# Side-chain edits in a minibinder against a DUF6876 protein

The target is a DUF6876 domain-containing protein from Cyanophyceae.

Target sequence: MTQSPQPLTEADLAQFTGTSTYYQHSLRVQYTDGVRYLAERAGAYWLIDAIASWQIDPRVHRDPMLQQIQFWKLVVNDDRSALLVCERDEGDVAVSQEIPFTDFPLKQVRLYFQNGVALLPSEY

Starting binder sequence: QTVPEVIEDYTLFVIIESAFILSLLKSASEKGNKKTMEIILKNFIEKMKKGFKKFIRKLKKALAQ

The predicted pose of the binder on its target:
Amino acid sequence: MTQSPQPLTEADLAQFTGTSTYYQHSLRVQYTDGVRYLAERAGAYWLIDAIASWQIDPRVHRDPMLQQIQFWKLVVNDDRSALLVCERDEGDVAVSQEIPFTDFPLKQVRLYFQNGVALLPSEY
Amino acid sequence: QTVPEVIEDYTLFVIIESAFILSLLKSASEKGNKKTMEIILKNFIEKMKKGFKKFIRKLKKALAQ
């Protein structure tokens, strides 16, 4: 008999209001307690990987606003496709990546990326 | 758009999409989900074909200028 885990909720993410540990993802990318929780619960380390890989694109690393802070958003469609968006500010899209298929368990999630660290908005 | 810019855009597309697909395949492999891996791979192939076709179109346009 297959048993489903407790579904991940936005409220679960909102409980993270700061971080005690910075986890190393790669040479230039770390993440917080809240992002680690998200990645483990959602099976979503690929989301951290995607954000990290975009840092090599000049549209990201040469943008002065994106070097101060990046606002990342994943929106999952009903057909299990998704769009990953990096914004300079609300509504001001810098880059986007179409994701043809994901089993990510939330309709959307926001991550910030600042000073080489991926963090939840509630941790900012 | 210049020829070097078209080449750079395609290079970045390949690098970013390849990193993404490898990460998704690793996740699916850890769960042992063969069907998920097949879906991921099929979608990647289709996306790479479309991306290459777009690259060729843009390269031809840049060379004609």

All structures and binding effects described here are predicted by computation, and none is measured in a laboratory.

Step 1. The binder's first helix takes two edits, L to E at position 12 and L to I at position 24. L12 rests against target I56, D57 and P58, and L24 against target W46. Predicted affinity falls sharply, leaving the starting design as the running best. The variant cannot be placed reliably on the target, so its contacts are unknown. A glutamate near D57 may be repelled, or isoleucine may fit poorly against W46.

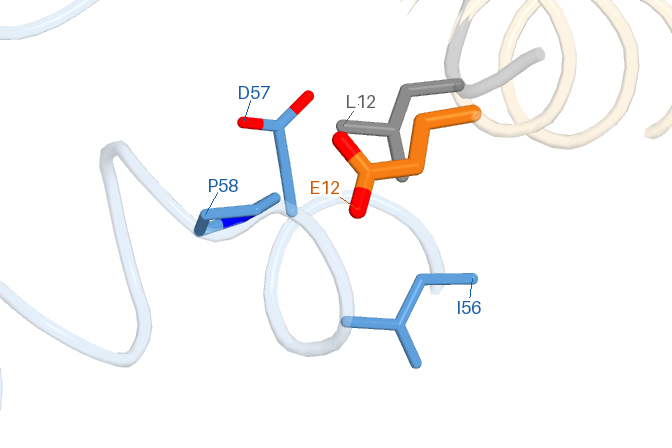
L to E at binder position 12, with the old side chain in gray, the new one in orange and target I56, D57 and P58 in blue. The close-ups each come from a single predicted structure, whose polar contacts are dashed; the description keeps to bonds found in a majority of the models.

Step 2. The edit is F to L at position 20, where the ring projects from the first helix onto target W46 and I99. The modelled interface improves greatly, and the variant becomes the running best. Leucine keeps both partners and adds target Q97, while binder I16 reaches target D57. A smaller, more flexible hydrophobic side chain probably lets the helix settle more closely.

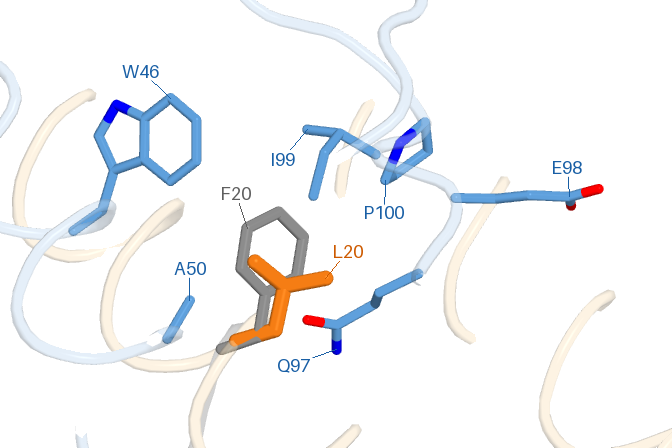
F to L at binder position 20, with target W46, A50 and Q97 through P100.

Step 3. L to F at position 12 replaces the leucine lying against target I56, D57 and P58. Computed binding is essentially unchanged, and the edit is not kept. The ring meets the same residues and binder E8 gains target P58, but binder I15, L20 and I39 lose target I56, W46 and F101, respectively. Extra bulk seems tolerated without net benefit.

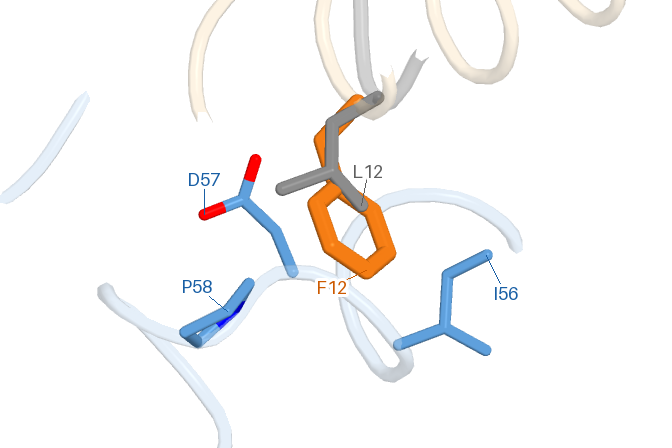
L to F at binder position 12, beside target I56, D57 and P58.

Step 4. In the first helix, E to Q at position 17 neutralizes a residue that only grazes target Q97. Predicted affinity holds level, so E17 stays. Glutamine is equally peripheral, and binder K47 trades its hydrogen bond to the backbone of target E98 for a salt bridge with that residue. The charge at position 17 appears to matter little.

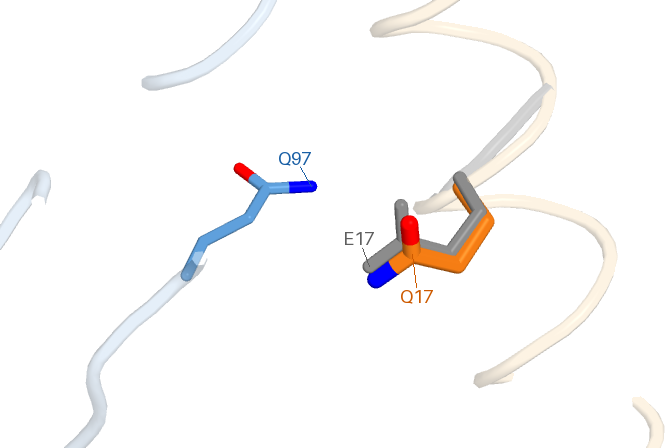
E to Q at binder position 17, near target Q97.

Step 5. S to Y at position 23 replaces a first-helix serine that sits against target W46 and D49 and hydrogen-bonds to the latter. The variant underperforms in silico by a wide margin and is dropped. Tyrosine touches both residues but lacks the hydrogen bond. Binder I15 loses target I56, while binder I40 and N43 gain interactions with target F101 and P100. The missing bond and the bulky ring may both contribute.

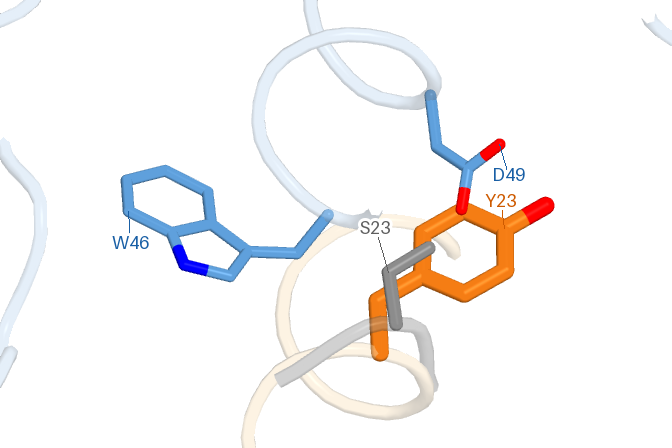
S to Y at binder position 23, with target W46 and D49.

Step 6. In the second helix, T to V at position 36 alters a residue leaning on target F101. The modelled interface is about as good as before, and threonine is retained. Valine, similar in shape, still meets F101, although binder I39 no longer does. The threonine hydroxyl is apparently dispensable.

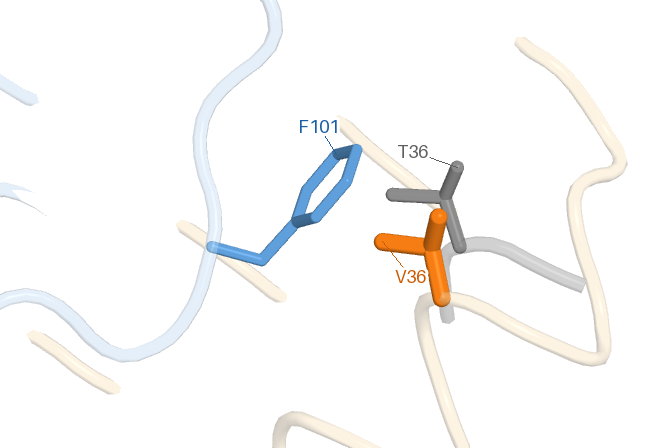
T to V at binder position 36, next to target F101.

Step 7. I to V at position 16 comes with T to E at position 36. I16, in the first helix, contacts target W54, I56 and D57, and T36 contacts target F101. Computed binding goes down steeply, and neither edit is kept. V16 reaches only W54, while E36 stays on F101 but brings a negative charge close to target D103. Reduced packing and charge repulsion are both plausible causes.

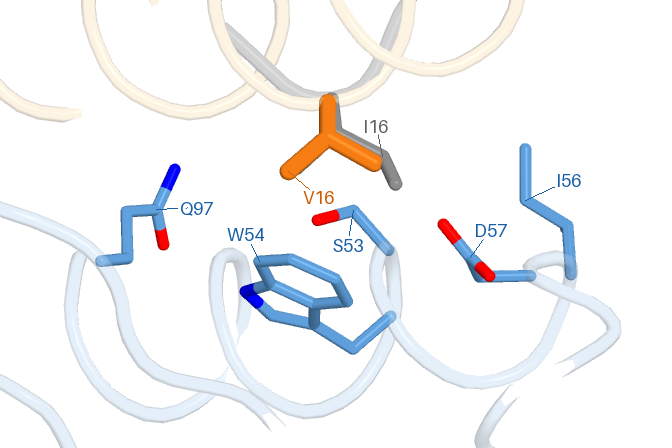
I to V at binder position 16, with target S53, W54, I56, D57 and Q97.

Step 8. The edits are E to V at position 8, in the first helix, and K to Y at position 47, in the second. E8 brushes target P58, and K47 hydrogen-bonds to the backbone of target E98. This variant is expected to be a weaker binder, so the running best stands. V8 has no consistent partner on the target, and Y47 lies against E98 without the bond. New interactions of binder I40 and N43 with target F101 and P100 apparently fail to compensate, and either edit could be responsible.

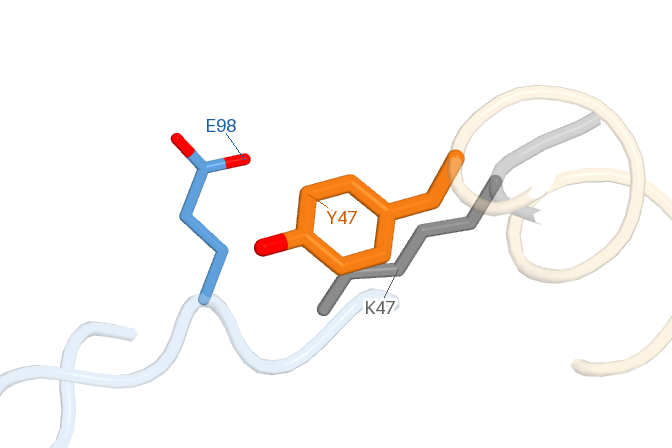
K to Y at binder position 47, beside target E98.

Step 9. L to F at position 24 enlarges a side chain touching target W46 and P100. The modelled interface deteriorates markedly, and leucine stays. Phenylalanine contacts target W46 and I99, while binder I16 loses target D57 and binder L20 loses target Q97. These are the contacts gained in step 2, which suggests that the ring disturbs the seating of the helix.

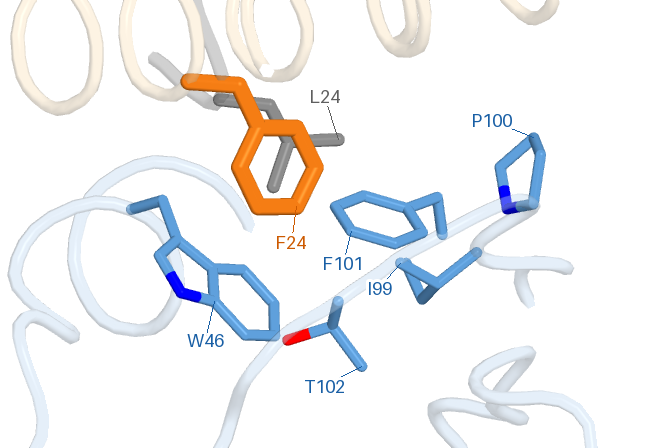
L to F at binder position 24, with target W46 and I99 through T102.

Step 10. I to A at position 16 trims the side chain spanning target W54, I56 and D57. Predicted affinity falls, and the edit is discarded. Alanine retains only W54, though its backbone hydrogen-bonds to target Q97. Among other shifts, binder L12 and I15 both lose target I56. Isoleucine's reach probably helps hold this part of the helix in place. The drop is milder than in step 7, hinting that E36 adds to the loss there.

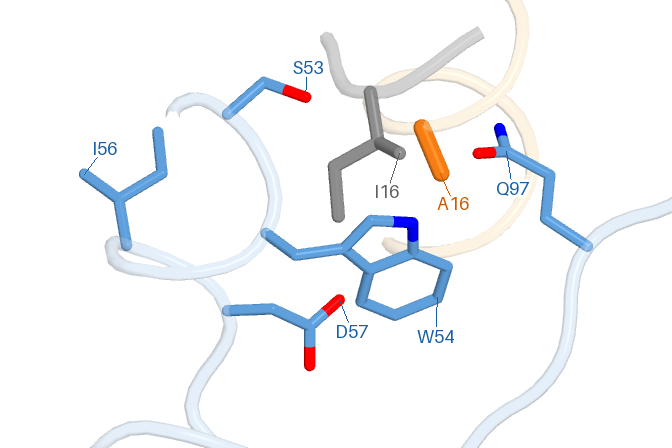
I to A at binder position 16, with target S53, W54, I56, D57 and Q97.

Step 11. Late in the first helix, S to R at position 27 replaces a serine hydrogen-bonded to the backbone of target G43. Computed binding goes up, and R27 joins L20 in the running best. Arginine preserves the bond, lies against G43 and forms a salt bridge with target D103. Binder K31 gives up its own bridge to D103, and binder I39 loses target F101. The gain likely comes from one long, positive side chain engaging both the backbone and the acid.

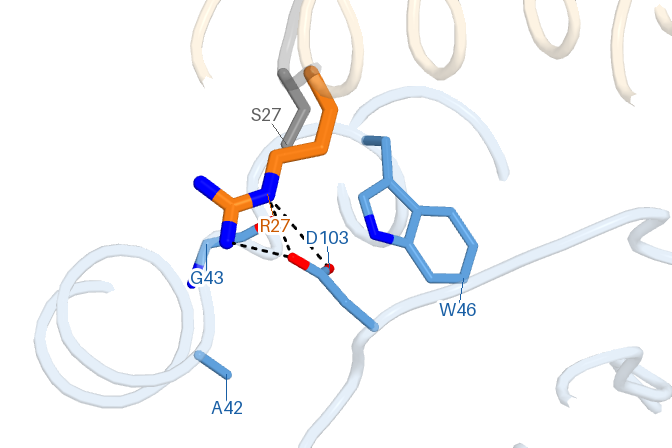
S to R at binder position 27, with target A42, G43, W46 and D103.

Step 12. I to V at position 40 shortens a second-helix residue in marginal contact with target P100 and F101. The variant performs comparably in silico and is not adopted. Valine skims the same residues, so the missing methyl group probably contributes little.

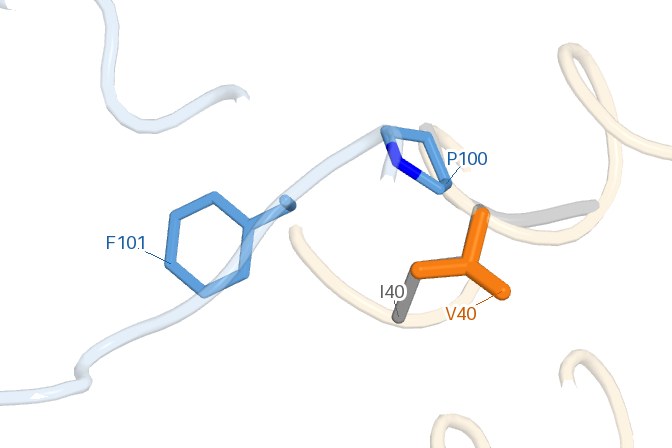
I to V at binder position 40, near target P100 and F101.

Step 13. N to S at position 43 changes a second-helix residue resting on target P100. Computed binding scarcely moves, and asparagine remains. Serine also meets the proline, suggesting that this contact does not need the amide.

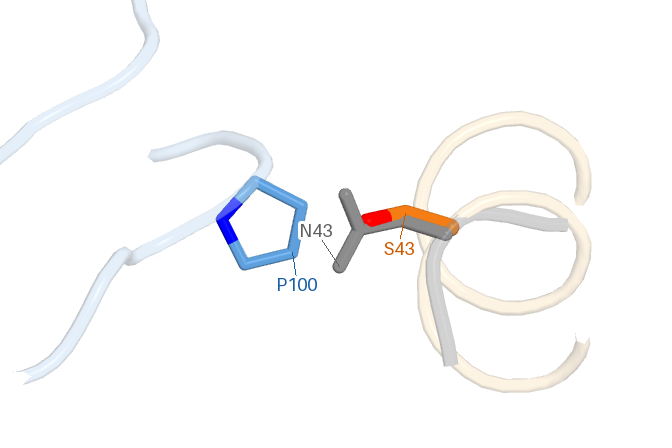
N to S at binder position 43, beside target P100.

Step 14. S to Q at position 23 lengthens the residue that touches target W46 and hydrogen-bonds to target D49. The modelled interface deteriorates, so serine is kept. Glutamine contacts both residues without forming the bond, although binder K31 regains its bridge to target D103. Taken with the tyrosine result, this suggests that a short hydroxyl side chain has the geometry D49 favors.

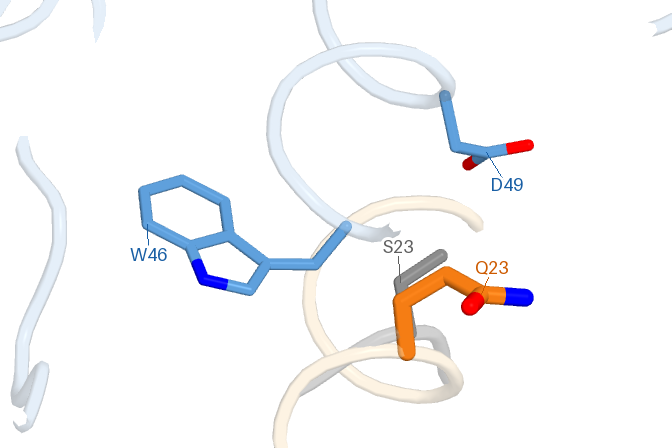
S to Q at binder position 23, with target W46 and D49.

Step 15. I to Q at position 16 puts a polar group where isoleucine now meets target S53, W54, I56 and D57. The variant is expected to be a much weaker binder and is set aside. Q16 rests on S53 and W54 and hydrogen-bonds to D57, and both its backbone and binder E17 bond to target Q97. However, Q16 misses I56, and binder R27 loses its bond to target G43. The new hydrogen bonds probably cannot repay the lost hydrophobic packing and the cost of taking an amide out of water.

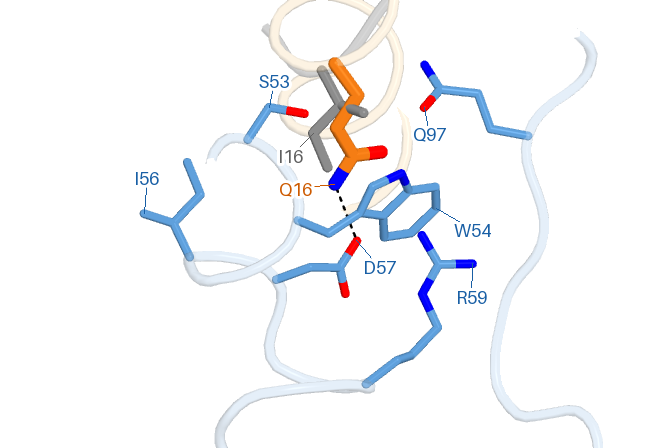
I to Q at binder position 16, with target S53, W54, I56, D57, R59 and Q97.

Step 16. The first helix takes L to A at position 12 and A to V at position 19. L12 covers target I56, D57 and P58, whereas A19 hardly reaches target S53. The variant outperforms the running best in silico, and both edits are carried forward. A12 touches only D57, and V19 fits against target D49 and S53. Binder E8 gains P58 and a salt bridge with target R62, and binder E17 hydrogen-bonds to target Q97. Valine may fill a gap while alanine lets the helix approach, but the two effects cannot be separated.

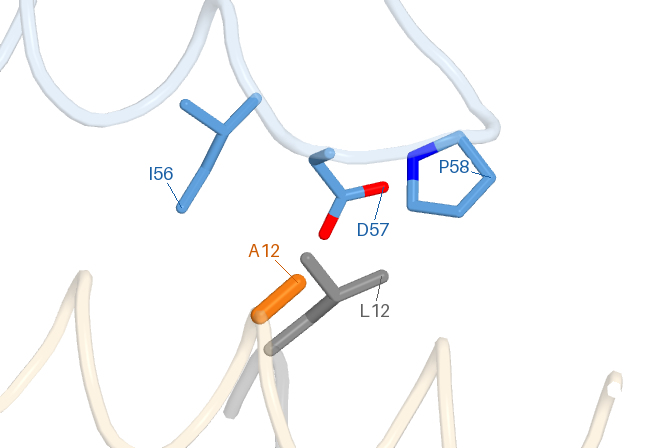
L to A at binder position 12, beside target I56, D57 and P58.

Step 17. N to S at position 43 is paired with F to K at position 52, both in the second helix. N43 touches target P100, and F52 makes no lasting contact with the target. Predicted affinity is about the same, and the running best stands. S43 keeps P100 and K52 remains off the interface, consistent with the neutral result. Binder R27 loses its bond to target G43 at no evident cost.

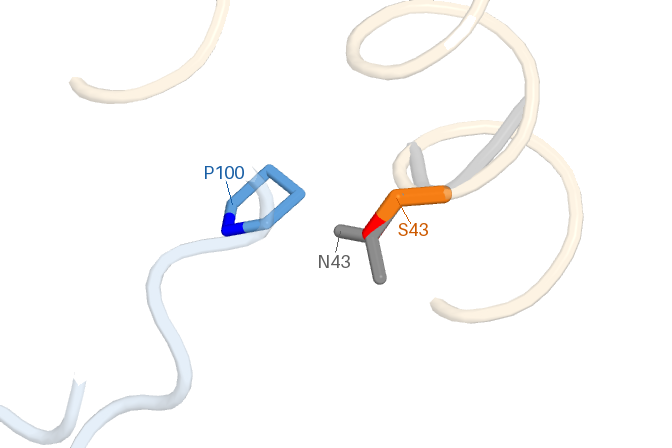
N to S at binder position 43, next to target P100.

Step 18. V to M at position 19 replaces the valine against target D49 and S53. The modelled interface neither improves nor deteriorates appreciably, so valine stays. Methionine touches only S53, and the contacts do not explain why leaving D49 costs so little.

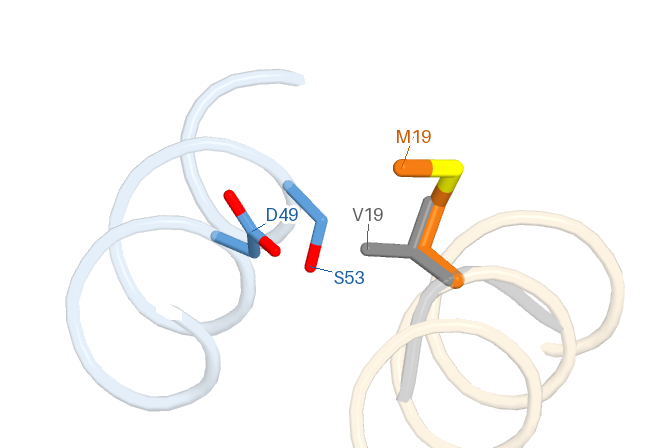
V to M at binder position 19, with target D49 and S53.

The best design overall comes from step 16 and is expected to be a much stronger binder than the start, with a confidently modelled interface. It carries L to A at position 12, A to V at position 19, F to L at position 20 and S to R at position 27.

Final binder sequence: QTVPEVIEDYTAFVIIESVLILSLLKRASEKGNKKTMEIILKNFIEKMKKGFKKFIRKLKKALAQ

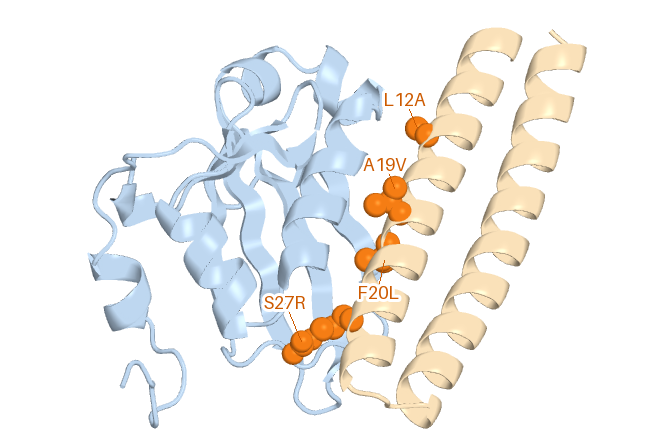
The whole final complex, with the target in pale blue, the binder in pale orange and side chains that differ from the start as orange spheres.

Against this target, the predictions favor an interface carried by the binder's first helix, with medium-sized aliphatic side chains at its center. Isoleucine at position 16 suits the surface around target W54, and leucines at positions 20 and 24 suit the patch formed by target W46, Q97, I99 and P100. Beside this core, they favor serine at position 23 to hydrogen-bond with target D49, and arginine at position 27 to reach target G43 and D103. Alanine at position 12 and valine at position 19 are favored as a pair, with methionine also tolerated at 19. Binder E8 and K47 add polar links to target R62 and E98, while positions 17, 36, 40 and 43 accept conservative edits.

The predictions disfavor phenylalanine at position 20 or 24, a tiny or polar side chain at position 16, and larger side chains at position 23. On the less certain evidence of paired edits, they also argue against replacing E8 and K47 together with uncharged residues, and against acids at positions 12 and 36, near target D57 and D103.